# Side-chain swaps in a minibinder against a STAS domain protein

The target is a STAS domain-containing protein from Bacillales.

Target sequence: MPAIGKIPENIHVLTALDVIGETIIIADSSYIIRWMNSEACRLLNQVAPMYGLSDCREIIGESMDAFHKNPQHQKTVMKKLNGTHRTRISIRNQVMADIVVTPILSDSDEPEGYIVMLMDVTTQAAEQQRNEQLIKELSIPILNVWDKTIAVPLIGAFDKSRTDHLIATILTRCAEQQIEYVLIDLSGIKEFEDQIRHQIQMMTDTLDLIGATCILVGISPKLAMSIVQLDRNNPIFSTTHEGLKHIIHLQNQ

Starting binder sequence: PTPEELARMQALEDELEAFDDFMEAIVEEMIKNGGYGDMDENERVMEKRKAWLEARQEYRKLL

The predicted pose of the binder on its target:
């Protein structure tokens, strides 16, 4: 569908491209950068020193390959473009940018040049990586280790939301599989702050209400001093091995 | 204890030690990765899991 409407004569197109609020770079048919708007220059000045350039003006007359690991591959892709192409690149491991390249075609469908938009997505990429890390932390394994017995390894600090989710998951597993013993492995926790102690106490109290015995294992000497404030009916062992031996002994009574 | 009881007790100890090694590997890899990650694709974790299940099978043969 072609563009519609008419741009008033007093609006200059190059001025509009300069104030559009996006990064715009124009390259010729030989992939040589010929023009960039002020936003593109601002973005490229952040990376110019990494390529031995003092400012973005030195990029005019350079090939578009300056930002690509494999310039020959990029040239091959560019020759075959007949529509918009989008890719994400890392610039010197400091800036993440999305590059959108659109060919400017003649009446005979030959490329006369290229419009390139650069979008700094460094913050967005970092946030996405943090979100993926958080999902991994919330996916704590629950291991079926023995008859009516599960083991749950813990690492790091838990906030209330993570603790509530973990408790709900354990309770669901206990109900589904008629679990009677839950081993909580604390060997991955190096510091035992009051928040973690209260969260473990809530977990043990909740499991007791449904008839499951919570057994703490992997206790370091530092951790033991904080654990003394927990309910005395929760057995504690230094290793998972000893905790399991205790459970097996109880089941054979 | 009888010789049969001693063999069962030793096989049980072997299984429990292999599980302890498996749990230790999970905890150590969780710490490195900042979370659980894809433990079923982790070579070290899966090696320890295999050893545990083999020791479990040896114990079950003596029941």
């Amino acid at each position: 569908m072609p563009a519609i409407g008419k741009i008033p004569e007093n609006i200059h197109v190059l001025t509009a491209l300069d104030v559009i609020g996006e990064t715009i770079i124009i390259a010729d048919s030989s992939y040589i950068i010929r023009w960039m708007n002020s936003e593109a220059c601002r973005l490229l000045n952040q990376v110019a020193p990494m390529y031995g350039l003092s400012d973005c003006r030195e990029i005019i007359g350079e090939s578009m390959d300056a930002f690509h690991k494999n310039p020959q591959h990029q040239k091959t892709v560019m020759k075959k473009l007949n529509g918009t192409h989008r890719t994400r690149i890392s610039i010197r491991n400091q800036v993440m940018a999305d590059i959108v390249v659109t060919p400017i075609l003649s009446d005979s469908d030959e490329p006369e040049g290229y419009i390139v938009m650069l979008m700094d997505v460094t913050t967005q990429a970092a946030e996405q990586q943090r979100n993926e890390q958080l999902i991994k932390e919330l996916s704590i394994p629950i291991l079926n280790v023995w008859d009516k017995t599960i083991a749950v390894p813990l690492i790091g600090a838990f906030d209330k939301s993570r603790t509530d989710h973990l408790i709900a998951t354990i309770l669901t597993r206990c109900a589904e599989q008629q679990i009677e013993y839950v081993l909580i492995d604390l060997s991955g926790i190096k510091e035992f702050e009051d928040q973690i102690r209260h969260q473990i106490q809530m977990m043990t109290d909740t499991l007791d209400l449904i008839g499951a015995t919570c057994i703490l294992v992997g206790i370091s000497p530092k951790l033991a001093m904080s654990i003394v404030q927990l309910d005395r009916n929760n057995p504690i062992f230094s290793t998972t091995h000893e905790g399991l031996k205790h459970i097996i002994h109880l089941q054979n009574q | 204890p009888t010789p049969e009881e001693l063999a069962r007790m030793q096989a049980l100890e072997d299984e429990l030690e292999a599980f302890d090694d498996f749990m230790e590997a999970i905890v150590e890899e969780m710490i490195k990765n900042g979370g659980y990650g894809d433990m079923d694709e982790n070579e070290r974790v899966m090696e320890k899991r295999k050893a545990w299940l083999e020791a479990r099978q040896e114990y079950r043969k003596l029941l």

Every structure here, and the effect of every swap, comes from computational prediction rather than measurement.

## Candidate 1

Q: What does W52F, in the binder's second helix, do to the starting design?

A: Predicted affinity falls. W52 rests against target V145, and with the smaller phenylalanine the binder cannot be placed reliably. The starting design remains the parent, the best design so far and the basis for the next swap.

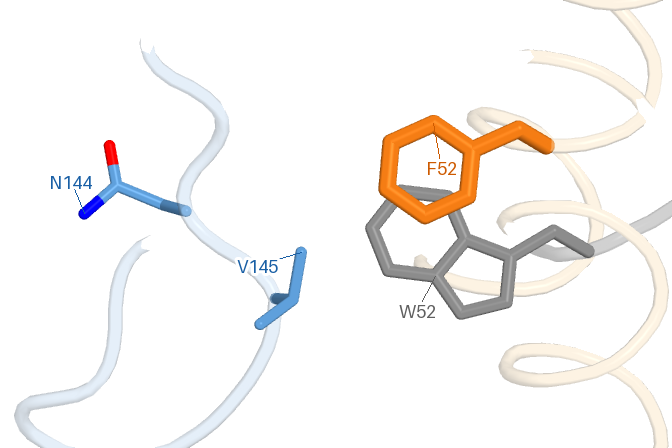
W52F near target N144 and V145, with the old side chain gray, the new one orange and target residues blue. Dashes in these pictures mark polar contacts in a single prediction; the text follows the consensus of the predictions, so the two can differ.

## Candidate 2

Q: How does G37L, in the binder's connecting loop, fare?

A: The modelled interaction gets stronger. Glycine has no steady target contact and leucine only grazes target S139, but binder M39 now meets target L143. The benefit may therefore come from reshaping the loop. G37L is carried forward.

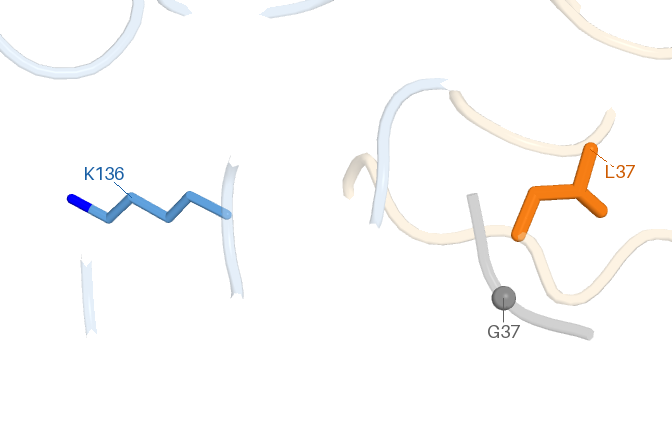
G37L shown with target K136.

## Candidate 3

Q: What does W52F do with L37 in place?

A: It is predicted to be deleterious. F52 still touches target V145, and binder D20 gains hydrogen bonds to target T240 and H241. However, binder E13 loses its hydrogen bond to H241, and binder L12 and L16 lose target W146 and I248, respectively. The smaller ring may shift how this parent sits.

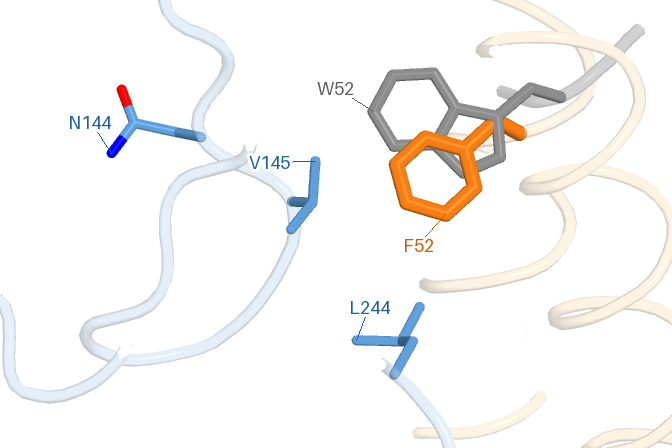
W52F with target N144, V145 and L244.

## Candidate 4

Q: What follows from I26V in the binder's first helix?

A: The candidate is predicted to bind more weakly. Isoleucine lies against target L143, whereas valine, one carbon smaller, only skims target P141 and P153. Binder F19 also loses L143. Valine probably lacks the reach to cover this hydrophobic patch.

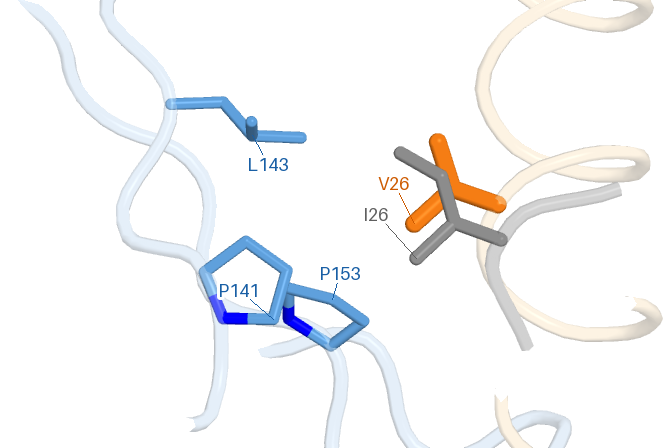
I26V with target P141, L143 and P153.

## Candidate 5

Q: How does the binder's first helix respond to M23K?

A: Predicted affinity falls sharply. Methionine nestles against target L143, P153 and D185, and the lysine variant has no dependable placement. Despite the nearby aspartate, burying a charge among these nonpolar groups is probably costly.

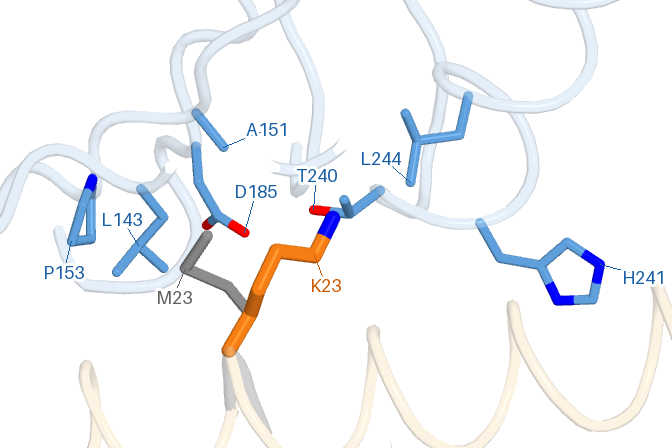
M23K laid onto the parent's pose, with target residues including L143, P153 and D185.

## Candidate 6

Q: What is the effect of M39V in the binder's loop?

A: The modelled interaction gets weaker. Methionine spans target P141 and L143, while valine reaches only P141. Among other shifts, binder F19 also loses L143. A long, flexible side chain seems better able to reach this surface from the loop.

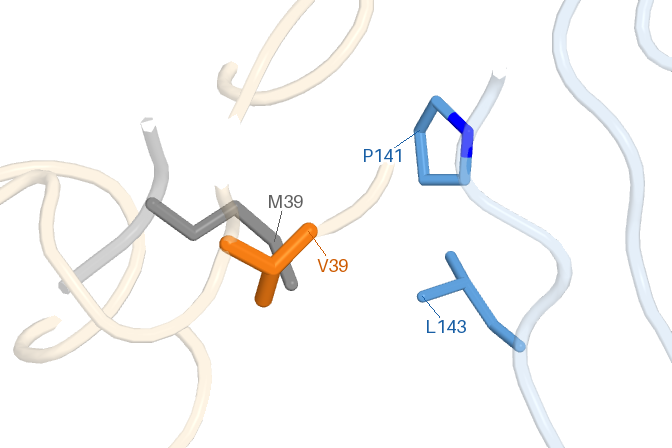
M39V with target P141 and L143.

## Candidate 7

Q: What happens when F22W and V27Y enter the binder's first helix together?

A: The pair is predicted to be strongly deleterious. In the parent, F22 contacts target L143, and V27 lightly brushes the surface around target P153, I155 and D185. With both enlarged, no reliable binding arrangement emerges. Crowding is plausible, but this candidate cannot assign it to either swap.

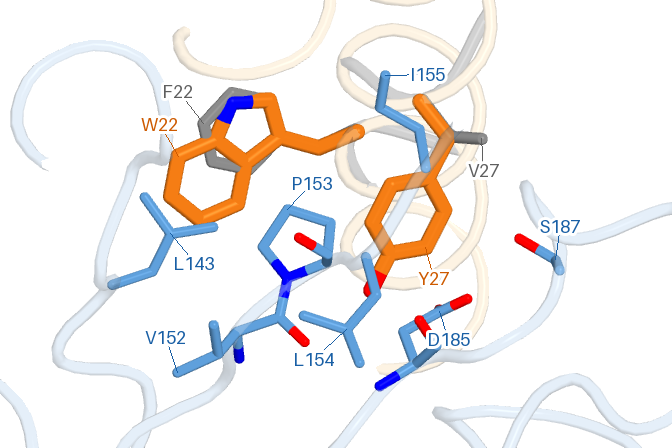
F22W and V27Y laid onto the parent's pose, with target residues including L143, P153, I155 and D185.

## Candidate 8

Q: What does E13H do in the binder's first helix?

A: The modelled interaction gets much weaker. Glutamate forms a hydrogen bond with target H241 and a salt bridge with target K245. Histidine, being mostly uncharged, is unlikely to replace that pairing, and the binder's position becomes uncertain.

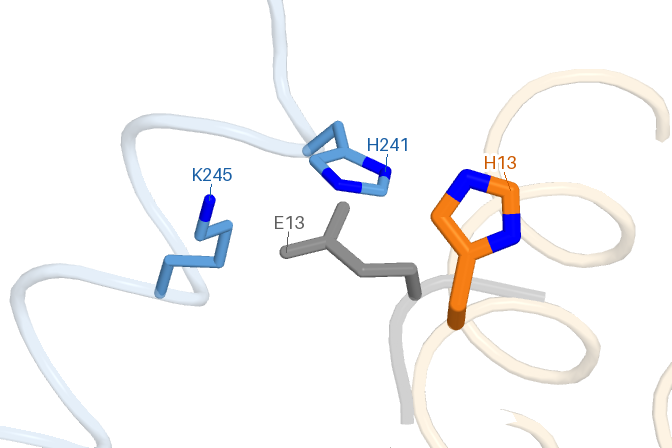
E13H with target H241 and K245.

## Candidate 9

Q: How does E13S, a small polar swap at the same position, compare with the parent?

A: Predicted affinity again falls steeply. The complex is too uncertain to assign contacts to serine. Both replacements suggest that glutamate's reach and negative charge matter beside target H241 and K245.

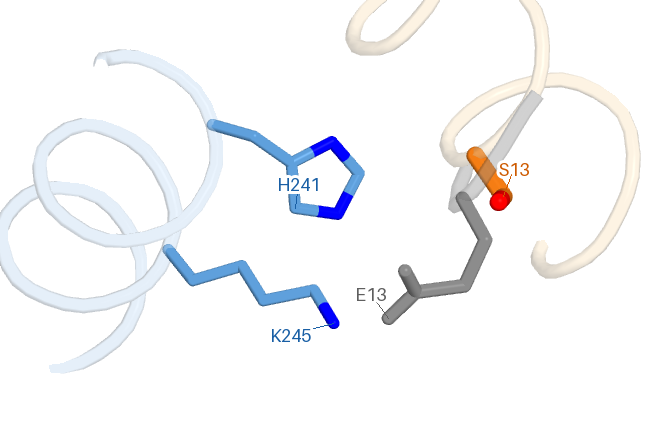
E13S with target H241 and K245.

## Candidate 10

Q: What comes of E17D, one turn along the same helix?

A: Predicted affinity rises. Glutamate makes only glancing contact with target H241, while aspartate hydrogen-bonds to it. The shorter side chain apparently positions its carboxylate better, although binder L16 loses contact with target I248. E17D joins the parent.

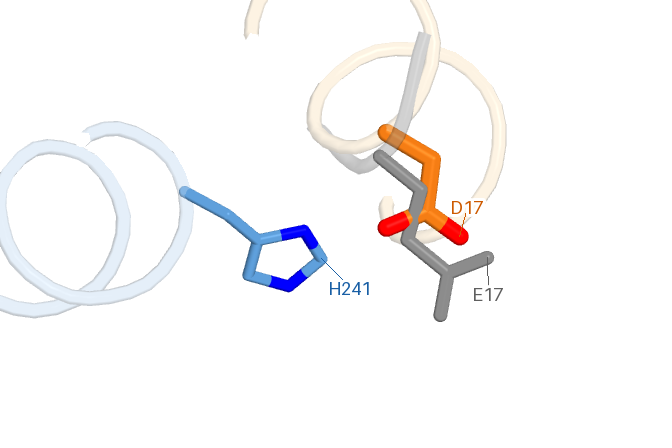
E17D beside target H241.

## Candidate 11

Q: What does D17I do at that position?

A: The candidate is predicted to bind far more weakly. Isoleucine leans on target H241 but cannot form aspartate's hydrogen bond. Binder L16 regains target I248, yet the polar contact appears to be worth much more. D17 stays.

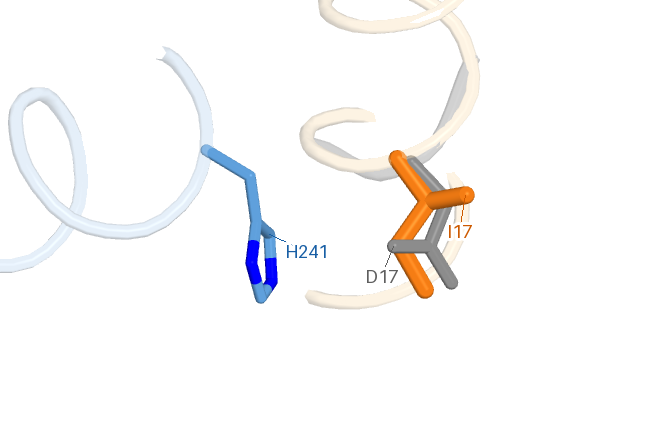
D17I beside target H241.

## Candidate 12

Q: How does E15F, in the binder's first helix, fare?

A: It is predicted to be beneficial. Glutamate touches only target W146, whereas phenylalanine also reaches target L244 and I248. Binder R56 and R60 gain contact with W146 as binder L12 loses it. An aromatic ring probably suits this nonpolar patch better than a carboxylate does. E15F is kept.

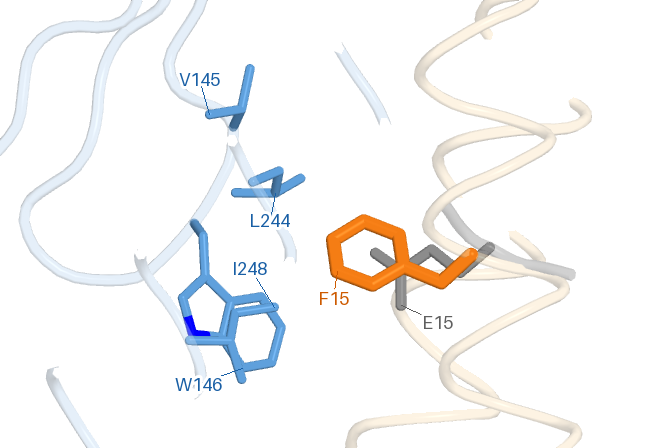
E15F with target V145, W146, L244 and I248.

## Candidate 13

Q: What is the effect of M30L, late in the binder's first helix?

A: The swap is predicted to be neutral. Methionine contacts target P141 and I155; leucine keeps I155 and trades P141 for target I140. The backbones of binder G35 and target S139 also form a hydrogen bond, without clear net benefit. The parent keeps M30.

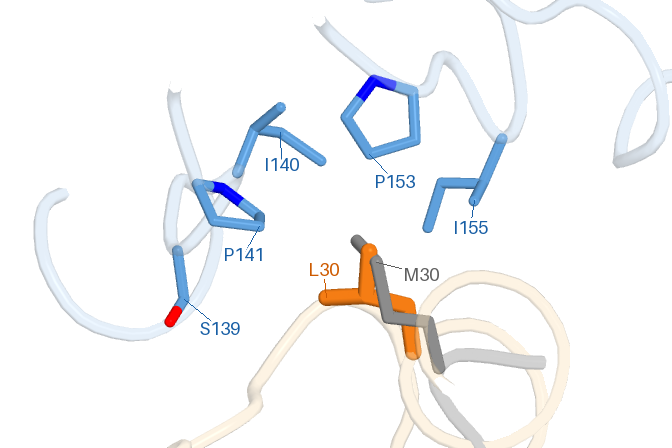
M30L with target S139, I140, P141, P153 and I155.

## Candidate 14

Q: What do binder swaps V27Y and M30L do in combination?

A: Predicted affinity falls. Where valine makes only light contact, tyrosine presses against target P153, S187 and G188 and hydrogen-bonds to target D185 and the L154 backbone. Meanwhile, binder L30 scarcely reaches target I155, and binder I31 loses it. Since M30L alone is neutral, the bulky tyrosine may be displacing its neighbours.

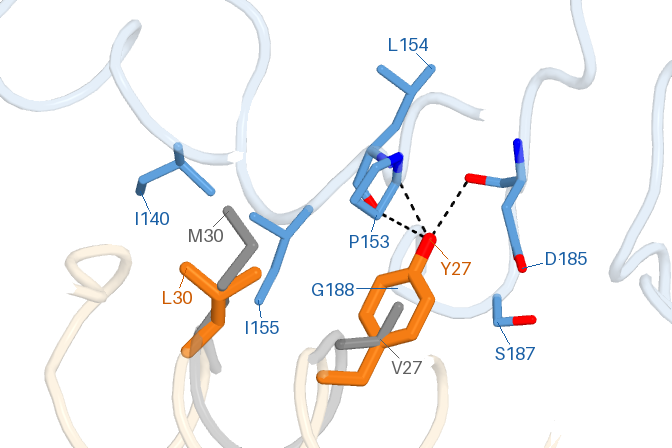
V27Y and M30L with target residues including P153, L154, I155 and D185.

## Candidate 15

Q: How does R60K, in the binder's second helix, affect the complex?

A: Predicted affinity is essentially unchanged. Both side chains lie against target W146, but lysine lacks arginine's salt bridge to target D147. That bridge seems to contribute little. R60 stays.

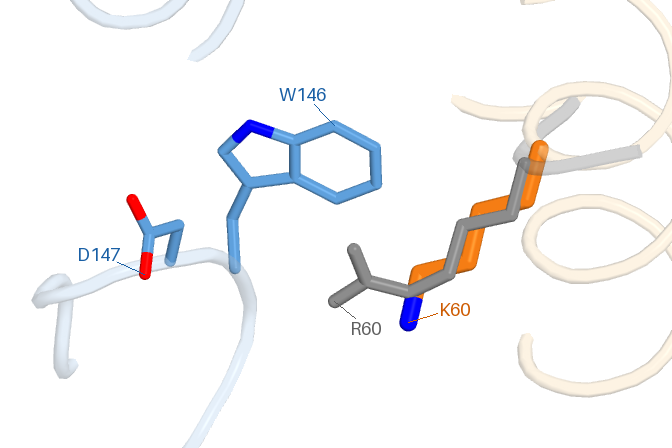
R60K with target W146 and D147.

## Candidate 16

Q: What happens with D20Q in the binder's first helix and W52F in its second?

A: The candidate is predicted to bind more tightly. Q20 keeps aspartate's contact with target H241 and the hydrogen bond to its backbone, but drops the one to the target T240 backbone. F52 still meets target V145, and binder F22 loses target L143. These contacts do not explain the gain. W52F alone is unfavorable in earlier parents and D20Q is untested alone, so neither can take the credit. Both are carried forward.

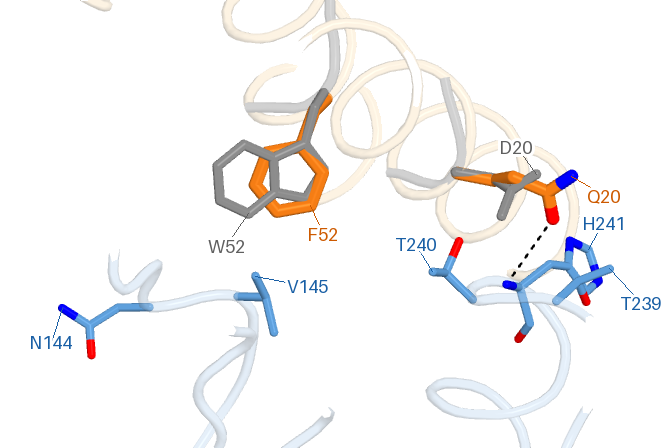
D20Q and W52F with target N144, V145, T239, T240 and H241.

## Candidate 17

Q: What does M23Y do in the binder's first helix?

A: The modelled interaction gets weaker. Tyrosine keeps methionine's contacts with target A151, P153, D185 and T240, adding target L143 and a hydrogen bond to the target V152 backbone. Binder I26, however, loses P153. The rigid, polar-tipped ring may fit less comfortably than flexible, nonpolar methionine, which stays.

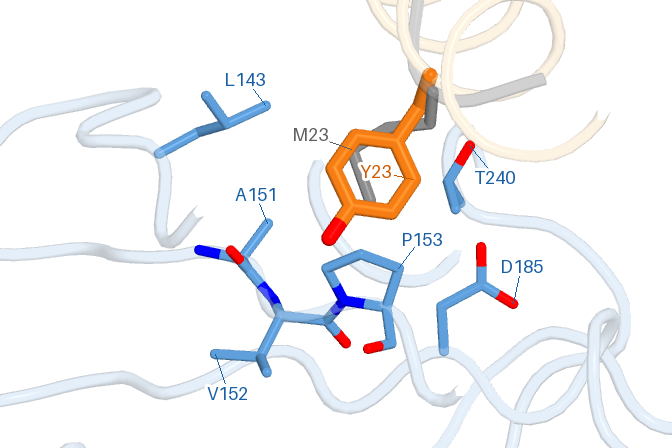
M23Y with target L143, A151, V152, P153, D185 and T240.

## The resulting design

Candidate 16 ranks best overall. It carries E15F, E17D, D20Q, G37L and W52F, and is predicted to bind far more tightly than the starting design, with a confidently modelled interface.

Final sequence: PTPEELARMQALEDFLDAFQDFMEAIVEEMIKNGGYLDMDENERVMEKRKAFLEARQEYRKLL

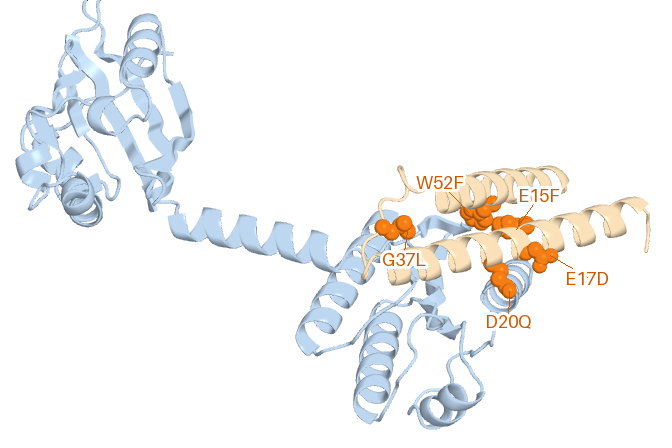
The final complex, with the target pale blue, the binder pale orange and side chains that differ from the start as orange spheres.

## What this target wants from a binder

The predictions favor broad hydrophobic coverage. Binder F15, L16 and F19 cover the region around target L244, with an aromatic ring preferred over glutamate at 15. Binder R56, Y59, R60 and L63 gather around target W146. Across target P141, L143, P153 and I155, the preferred binder side chains are nonpolar with enough reach: methionine at 23 and 39, isoleucine at 26, and methionine or leucine at 30.

Beside target H241 and K245, the predictions favor acidic residues, with glutamate at binder position 13 and aspartate at 17. Leucine is preferred to glycine at loop position 37, and position 60 accepts arginine or lysine. Phenylalanine at 52 is favored only in the design that also has Q20.

The predictions argue against removing the acids at binder positions 13 and 17, shortening 26 or 39, or placing lysine or tyrosine at 23. Both candidates with tyrosine at 27 also lose predicted affinity. Extra contacts from a larger side chain need to be weighed against those its neighbours give up.